Side-chain replacements in a minibinder against ribonuclease VapC

The target is ribonuclease VapC from Archaeoglobales.

Target sequence: MILDTSALIRILRDRDFFEELSARISESIRITSITAYELQRGALYLMLKKGRDYEWNQIAALLSEIEILPFTQRDSEISARIWAKLRENGLEINDADIMISAIAIRENEKLLTLDRDFEIIGRFLELEVEILGG

Starting binder sequence: MRAVVRYLRSVPKRAAYYLMKVLILLVRRGREVLERAERLAERVRASGSDEVSEEDAEEFAAILRE

Predicted complex (target, then binder):
């Protein structure tokens, strides 16, 4: 299973959400290099703008121990195909979600997320999406 | 020093314990590894100190590498 950025952020912030999720997971969990970048970018922003390094240190610890799937040249091609399909249908979804979706398609793995934009992608591509919470 | 060891030793025990639980969920593990990691996390939770010892932080990180 793959967690997107929204799910992983929620796990790190919300004990009740983590407890609920932990009861549902029986498979190995992975994240993408795109999610790693989004977490690092957000934590670095807080450090530079607000002088807080807690998030940076927490993310560094997390990323040093978990499985992170790379973004490959194949994923670049899949991403472009997703983007073109969405544009053909008058839809715009941010690049990070497209790239995460591409990796999940390449791996043939289910994507767990709080972000319904992934459901939109799943309507056009063979992407298995589970919307968590809410 | 590994980033996870540095973090676990630098934060209050409750924050360290939470990240340990998150990592146990996210890192691939077998039953024996899972049980060892959970027992260590509970030892940390039950300790009288507000800080995670170097020995416990290093042991946790070693278990995750299995």
């Amino acid at each position: 299973m793959i967690l997107d950025t929204s799910a992983l952020i929620r796990i790190l912030r919300d004990r009740d959400f983590f407890e609920e999720l932990s009861a549902r997971i029986s498979e190995s969990i992975r994240i993408t290099s795109i999610t790693a970048y989004e977490l690092q970018r957000g934590a670095l922003y807080l450090m530079l703008k607000k002088g807080r390094d807690y998030e940076w240190n927490q993310i560094a610890a997390l990323l040093s121990e978990i499985e992170i799937l790379p973004f490959t040249q194949r994923d670049s091609e899949i991403s472009a195909r997703i983007w073109a399909k969405l544009r053909e249908n008058g839809l715009e979804i941010n690049d990070a979600d497209i790239m995460i979706s591409a990796i999940a398609i390449r791996e043939n793995e289910k994507l767990l997320t709080l972000d319904r934009d992934f459901e939109i992608i799943g309507r056009f591509l063979e992407l298995e999406v589970e919307i968590l919470g809410g | 020093m590994r980033a996870v060891v540095r973090y676990l030793r630098s934060v209050p025990k409750r924050a360290a314990y939470y990240l340990m639980k998150v990592l146990i969920l996210l890192v691939r593990r077998g039953r024996e590894v899972l049980e060892r990691a959970e027992r260590l996390a509970e030892r940390v939770r039950a300790s009288g100190s507000d800080e995670v010892s170097e020995e416990d932080a290093e042991e946790f990180a070693a278990i995750l590498r299995e």

All structures and binding outcomes here are predicted by computer, not measured in a laboratory.

The first variant is V4N/K21Y/L25I. In the starting design, binder Val4, in helix 1, lies against target Ala61 and Glu65. In helix 2, Lys21 touches target Phe18, and Leu25 touches target Phe18, Ser22 and Ile25. For this variant, binding to the target probably deteriorates sharply, so the start remains the running best. No reliable bound structure emerges, and the blame cannot be divided among the replacements.

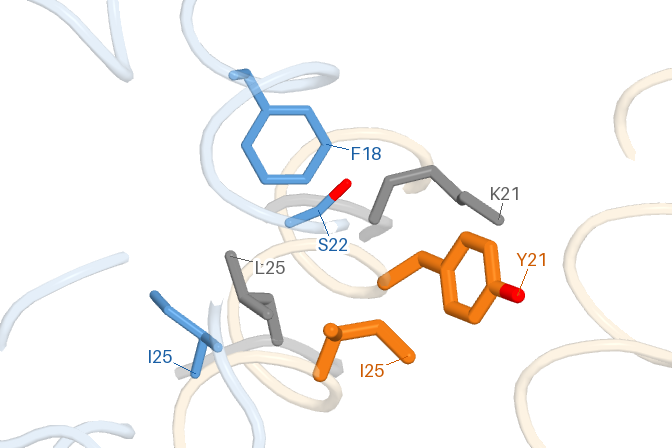
K21Y and L25I overlaid on the earlier pose near target Phe18, Ser22 and Ile25, with old side chains gray, new ones orange and target residues blue. These views use one predicted model apiece and draw its polar contacts as dashes; some don't hold up in repeat predictions, and the text doesn't count them.

Y7L changes binder Tyr7 in helix 1, which hydrogen-bonds to target Tyr54 and rests against Tyr54, Asn57, Gln58 and Ala61. The predicted binding outcome, compared with the running best, is a large loss. Leucine keeps the other neighbors but no longer reaches Tyr54, and binder Tyr18 loses touch with target Leu12. This site seems to need the reach and flat face of an aromatic ring.

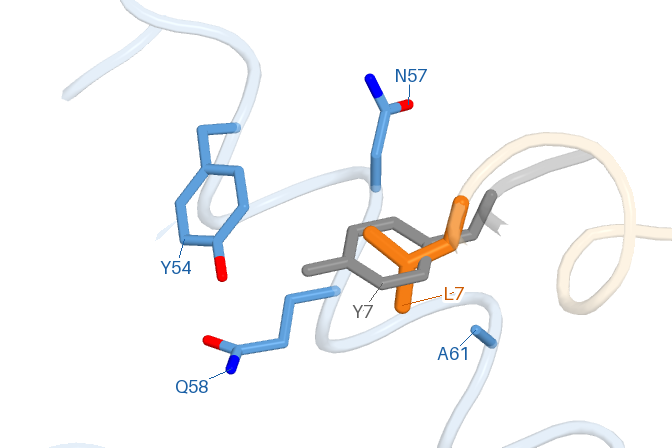
Y7L beside target Tyr54, Asn57, Gln58 and Ala61.

R14E reverses the charge of binder Arg14, a helix 2 residue with no stable target contact. Binding rises, per model, and this becomes the running best. Glu14 forms a salt bridge and a backbone hydrogen bond with target Arg15, while binder Leu19 and Leu25 gain contacts with target Leu62 and Ile29, respectively. The gain could reflect the new attraction, relief of repulsion between two arginines, or both.

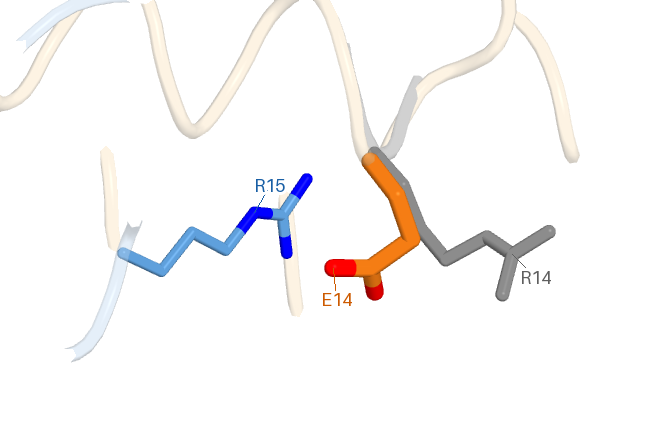
R14E beside target Arg15.

K21A/L23V shortens two helix 2 residues: binder Lys21, on target Phe18, and Leu23, on target Leu62 and Glu65. The variant looks like neither a better nor a worse binder in the prediction, and it is not kept. Ala21 still touches Phe18 and Val23 still touches Leu62, while binder Val27 picks up target Ile66. Neither long side chain appears essential.

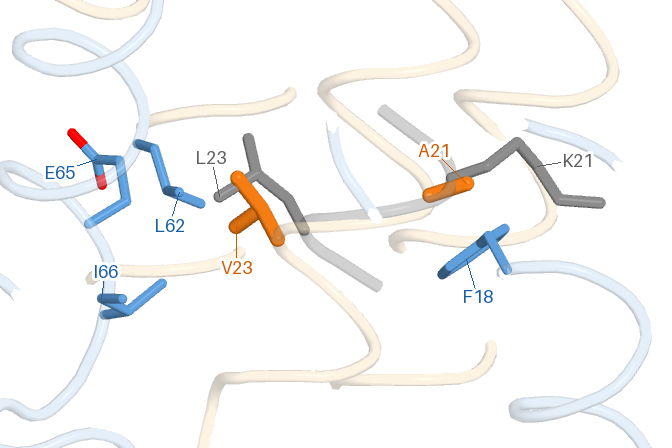
K21A and L23V with target Phe18, Leu62, Glu65 and Ile66.

L19V/L64W changes binder Leu19 in helix 2, which meets target Leu62, and Leu64 in helix 4, which meets target Glu65. Binding probably deteriorates greatly. Val19 touches target Gln58 instead of Leu62, and Trp64 only grazes Glu65. The lost hydrophobic contact may matter, as may valine's weaker preference for helices or tryptophan's bulk.

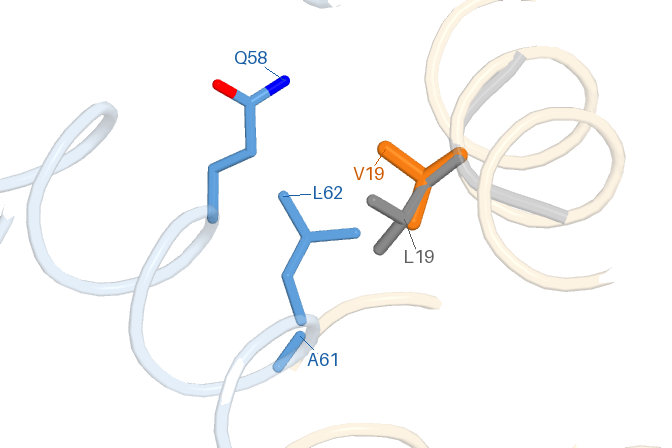
L19V near target Gln58, Ala61 and Leu62.

R2S/E14R alters both binder Arg2, a loop residue salt-bridged to target Glu65, and Glu14, the partner of target Arg15. The predicted outcome against the running best is a loss. Ser2 makes no lasting contact, Arg14 scarcely reaches Arg15, and the contacts that binder Leu19 and Leu25 gained with R14E disappear. Restoring the positive charge probably undoes that earlier benefit, though the missing Arg2 bridge may contribute.

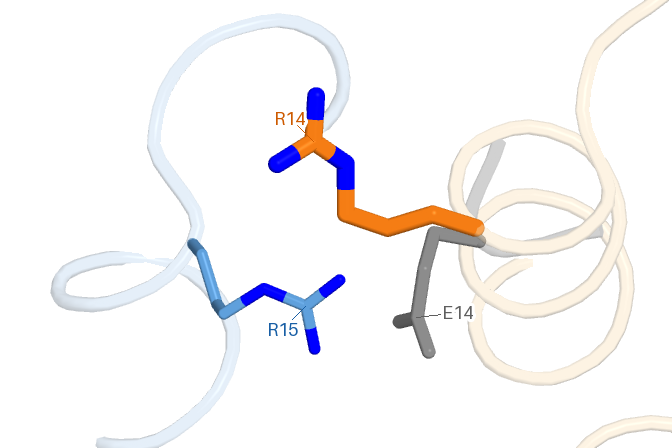
E14R beside target Arg15.

E14W/L26Y puts aromatic rings in place of binder Glu14, paired with target Arg15, and Leu26, which sits late in helix 2 against target Ile29 and Ile66. Modelled binding drops steeply, and the complex has no dependable arrangement. Tyrosine may be too large for leucine's space, but the tryptophan could also be responsible.

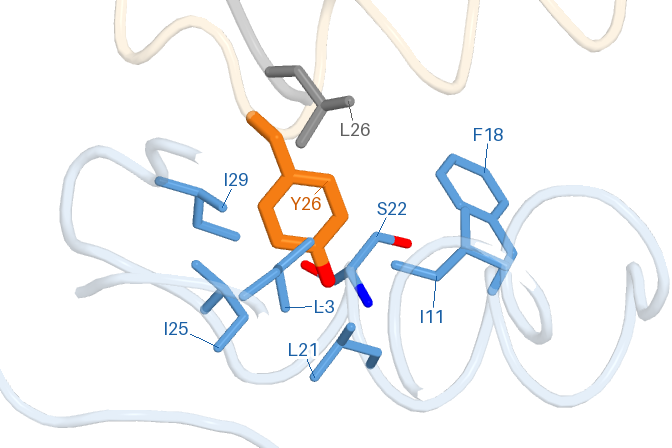
L26Y overlaid on the earlier pose, with target residues including Ile11, Phe18, Ile25 and Ile29.

V4L/K21I/V22E changes binder Val4, on target Ala61 and Glu65, Lys21, on target Phe18, and Val22, which nestles in helix 2 against target Ile11 and Phe18. The variant looks like a far worse binder than the running best, and the prediction cannot place it with confidence. Glu22 is the leading suspect, because burying a charge among hydrophobic side chains is costly, but it is not tested alone.

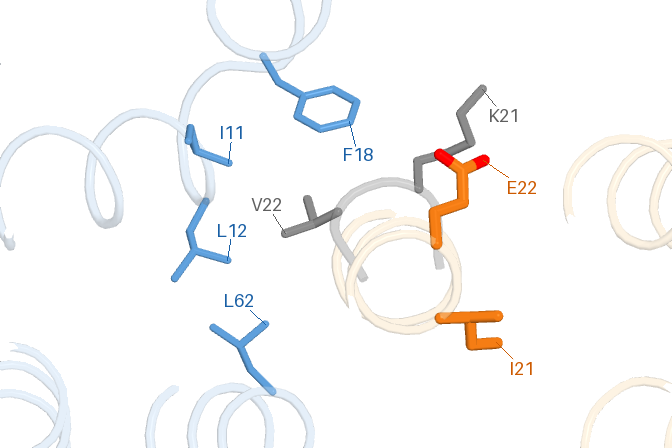
K21I and V22E overlaid on the earlier pose near target Ile11, Leu12, Phe18 and Leu62.

Y7F removes the hydroxyl from binder Tyr7, the residue that hydrogen-bonds to target Tyr54. Binding probably persists unchanged, and the running best stands. Phe7 lacks that bond but still covers target Tyr54, Asn57, Gln58 and Ala61. Set beside Y7L, this suggests that the ring does the work and the hydroxyl is dispensable.

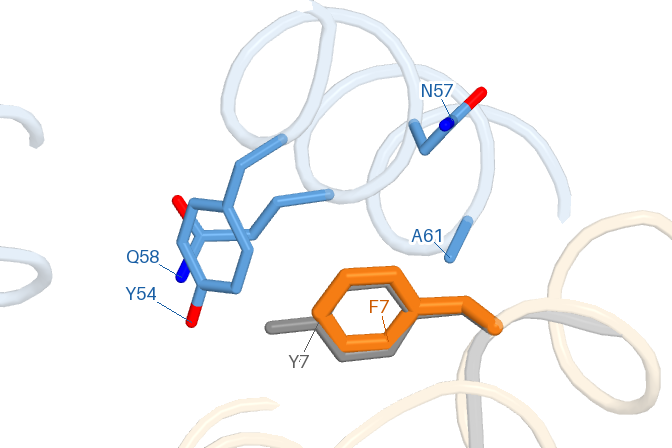
Y7F beside target Tyr54, Asn57, Gln58 and Ala61.

E14M puts an uncharged side chain in place of binder Glu14, the salt-bridge partner of target Arg15. The predicted outcome is a wash, and Glu14 stays. Met14 has no stable target contact, yet it serves about as well. The benefit of R14E therefore seems to come mainly from removing a positive charge near Arg15, with the salt bridge adding little.

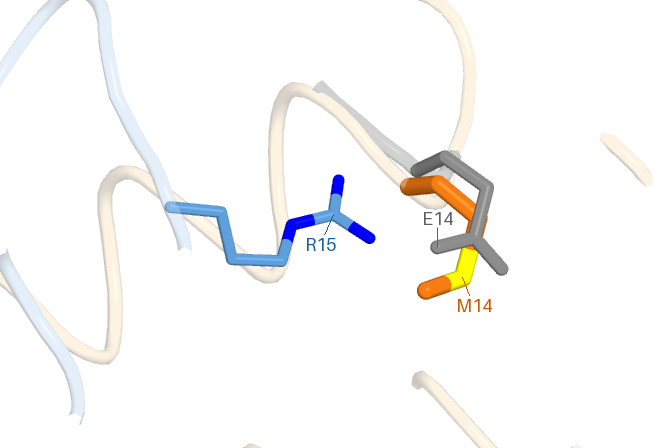
E14M beside target Arg15.

L25I/L26N changes binder Leu25, on target Phe18, Ser22, Ile25 and Ile29, and Leu26, on target Ile29 and Ile66. Binding drops, per model. Isoleucine keeps all the neighbors of Leu25. Asn26 touches target Ser28 and hydrogen-bonds to the Ile29 backbone but leaves Ile66, and binder Leu19 and Leu23 both lose target Leu62. The new polar bond apparently does not repay the lost hydrophobic packing.

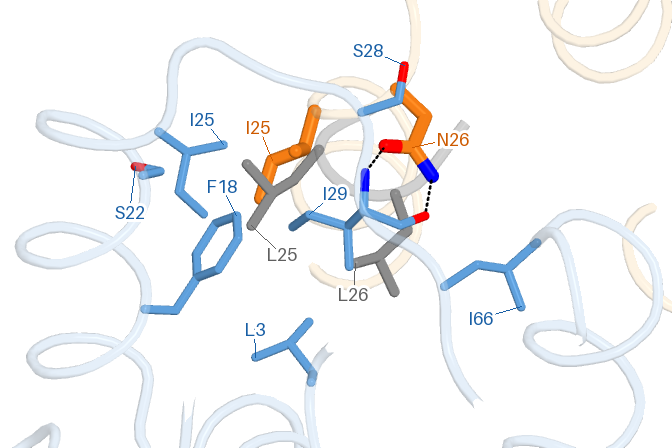
L25I and L26N with target residues including Phe18, Ile25, Ser28, Ile29 and Ile66.

K21H/L25H places histidines at binder Lys21 and Leu25, which both touch target Phe18, with Leu25 extending to Ser22, Ile25 and Ile29. In the prediction, this looks like a much worse binder, with no trustworthy bound structure. A polar ring may suit the largely hydrophobic surroundings of position 25 poorly, although the two effects cannot be separated.

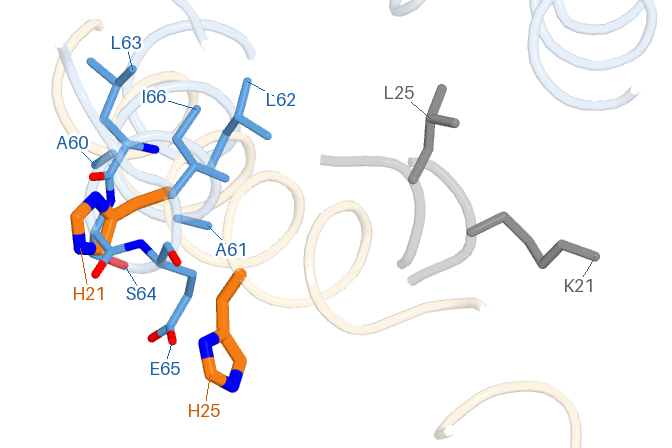
K21H and L25H overlaid on the earlier pose, with target residues Ala60 through Ile66.

Y7F/L25F/L34R changes binder Tyr7, on the target's Tyr54 patch, Leu25, on the patch around target Phe18 and Ile25, and Leu34, a helix 3 residue without stable target contact. Binding probably improves, and all three replacements enter the running best. Phe25 keeps leucine's contacts and adds target Leu21, while Phe7 packs as tyrosine did and Arg34 stays clear of the target. Since Y7F alone is neutral, fuller hydrophobic filling at position 25 is a plausible cause, though an indirect effect of Arg34 remains possible.

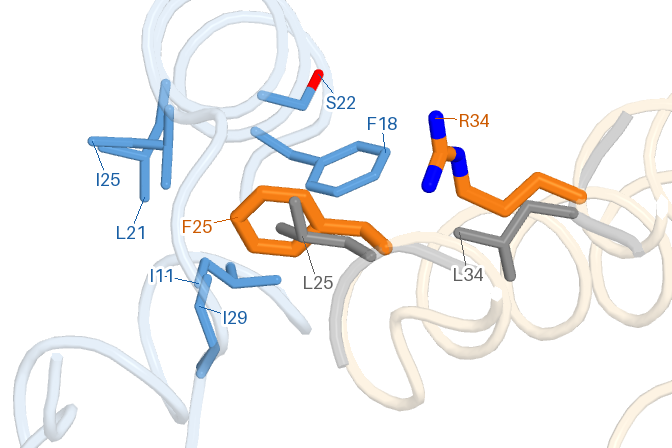
L25F and L34R, with target Ile11, Phe18, Leu21, Ser22, Ile25 and Ile29.

V22L/F25M/R45P changes binder Val22, on target Ile11 and Phe18, Phe25, spanning target Phe18 to Ile29, and Arg45, a helix 3 residue close to the like charge of target Arg15. The predicted outcome is a heavy loss, with no credible placement on the target. Proline may break helix 3, leucine may crowd position 22, and methionine gives up the ring. Any of these could outweigh the relief of repulsion.

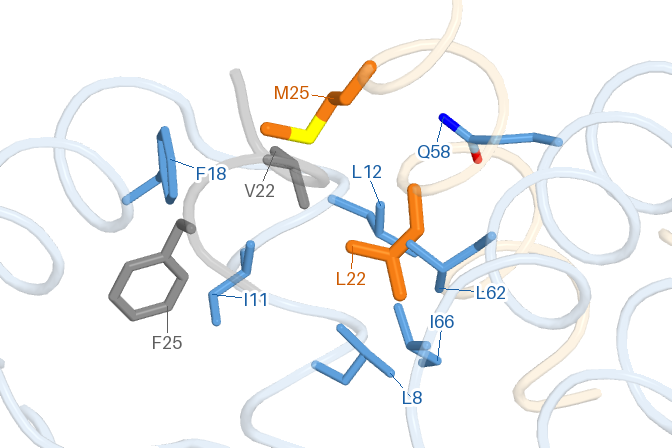
V22L and F25M overlaid on the earlier pose, with target residues including Ile11, Leu12, Phe18 and Leu62.

F25Q/L26R/L64V changes binder Phe25, on the target's Phe18 patch, Leu26, now against target Ile29, Leu62 and Ile66, and Leu64, on target Glu65. Modelled binding falls sharply, and the bound arrangement is uncertain. A polar and a charged side chain facing this greasy surface are the likely cause, though Val64 cannot be cleared.

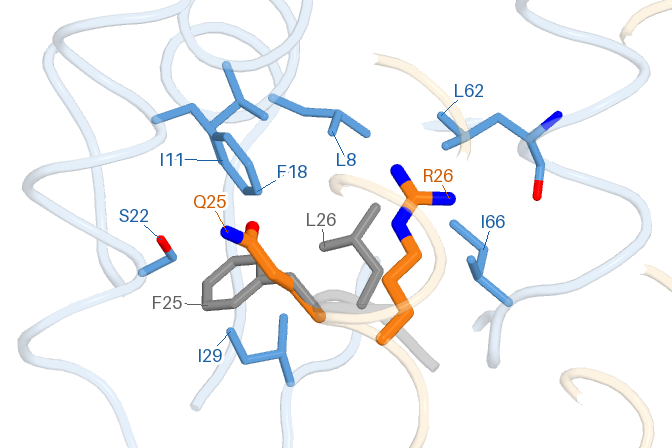
F25Q and L26R overlaid on the earlier pose, with target residues including Phe18, Ile29, Leu62 and Ile66.

L19F/R28L changes binder Leu19, which now only brushes target Leu12, Ala61 and Leu62, and Arg28, a loop residue that hydrogen-bonds to the backbone of target Ser26 and Glu27 and touches Ser28 and Ile29. The variant looks like a better binder in the prediction and becomes the running best. Phe19 packs against target Leu12, Gln58, Ala61 and Leu62. Leu28 makes no stable contact, but binder Arg29 now meets target Ser28. The ring probably fills space that leucine left open, though neither replacement is tested alone.

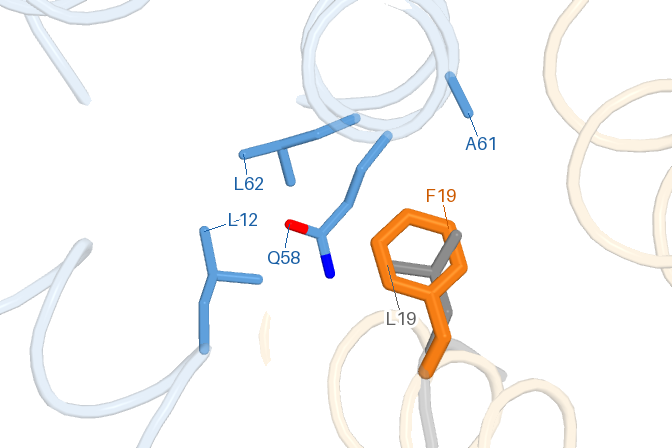
L19F among target Leu12, Gln58, Ala61 and Leu62.

F7Y/Y17W changes binder Phe7, on target Tyr54, Asn57, Gln58 and Ala61, and Tyr17, a helix 2 residue with no lasting target contact. Binding probably persists unchanged, so neither is adopted. Tyr7 hydrogen-bonds to target Tyr54 and Gln58, and Trp17 leans on target Arg15, while binder Val4 loses target Ala61. The added bonds may merely substitute for bonds to water.

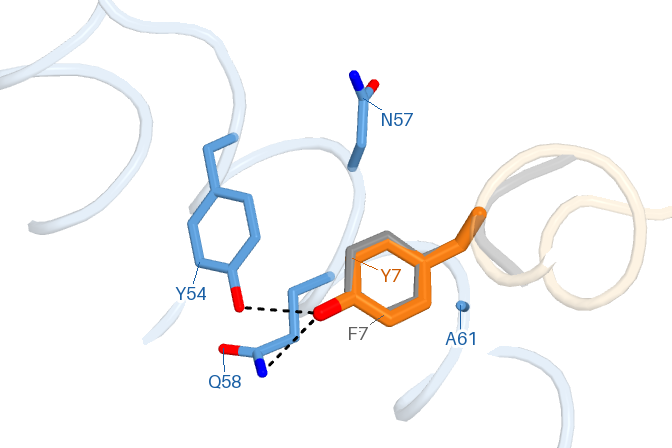
F7Y beside target Tyr54, Asn57, Gln58 and Ala61.

K21L removes the charge from binder Lys21, which lies against target Phe18. The predicted outcome is a wash, and lysine is retained. Leu21 touches the same ring, and binder Val4 again loses target Ala61. With lysine, alanine and leucine all tolerated, position 21 appears to contribute little that is specific.

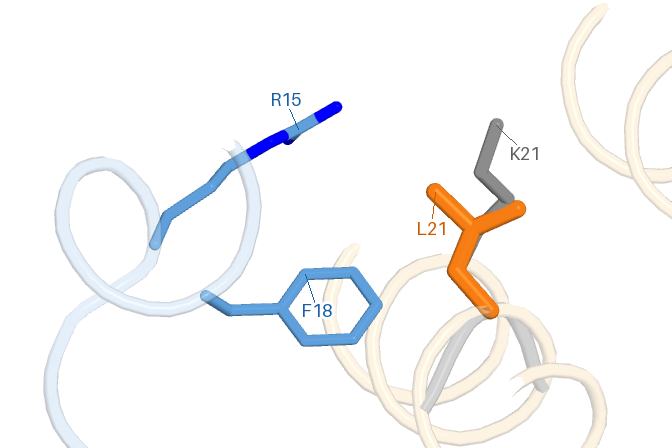
K21L near target Arg15 and Phe18.

Y18W/F19L/V22A changes three helix 2 residues. Binder Tyr18 hydrogen-bonds to the backbone of target Ile11 and Asp14 and lies on Arg15 and Phe18. Binder Phe19 contacts target Leu12, Gln58, Ala61 and Leu62, and Val22 contacts target Ile11 and Phe18. Binding drops, per model. Trp18 touches target Arg15, Phe18 and Glu19 but lacks the backbone bonds, while Leu19 and Ala22 make only glancing contacts. Lost anchoring and thinner packing probably both play a part.

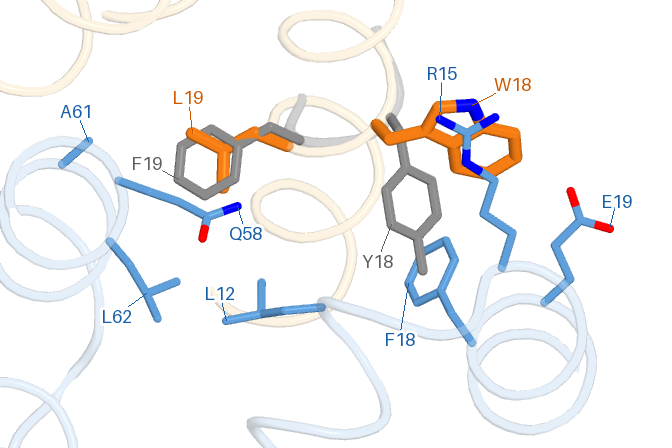
Y18W and F19L with target residues including Leu12, Arg15, Phe18, Glu19 and Leu62.

The best design overall carries Y7F/R14E/L19F/L25F/R28L/L34R. It is predicted to bind far better than the start, with a confidently modelled interface.

Final binder sequence: MRAVVRFLRSVPKEAAYYFMKVLIFLVLRGREVRERAERLAERVRASGSDEVSEEDAEEFAAILRE

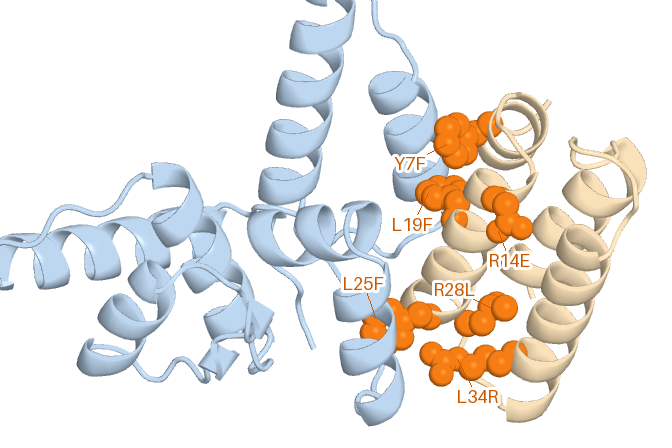
The whole final complex, with the target pale blue, the binder pale orange and side chains that differ from the start as orange spheres.

For this target, the predictions favor a well-filled hydrophobic face on binder helix 2. That means phenylalanine at 19 against target Leu12 and Leu62, valine at 22 against target Ile11 and Phe18, phenylalanine at 25 against target Phe18, Leu21 and Ile25, and leucine at 26 against target Ile29 and Ile66. Binder Tyr18 adds hydrogen bonds to the target backbone. These preferences rest on combined replacements, so each position's share is uncertain.

Single replacements give firmer evidence at two binder positions. The predictions favor an aromatic ring at 7, either phenylalanine or tyrosine, to reach target Tyr54, and glutamate or neutral methionine at 14, near target Arg15. Binder positions 21 and 23 tolerate smaller side chains. The predictions argue against leucine at 7, arginine at 14, smaller side chains at 19, and polar or charged ones at 22, 25 and 26, and they give little reward for extra hydrogen bonds that come without better packing.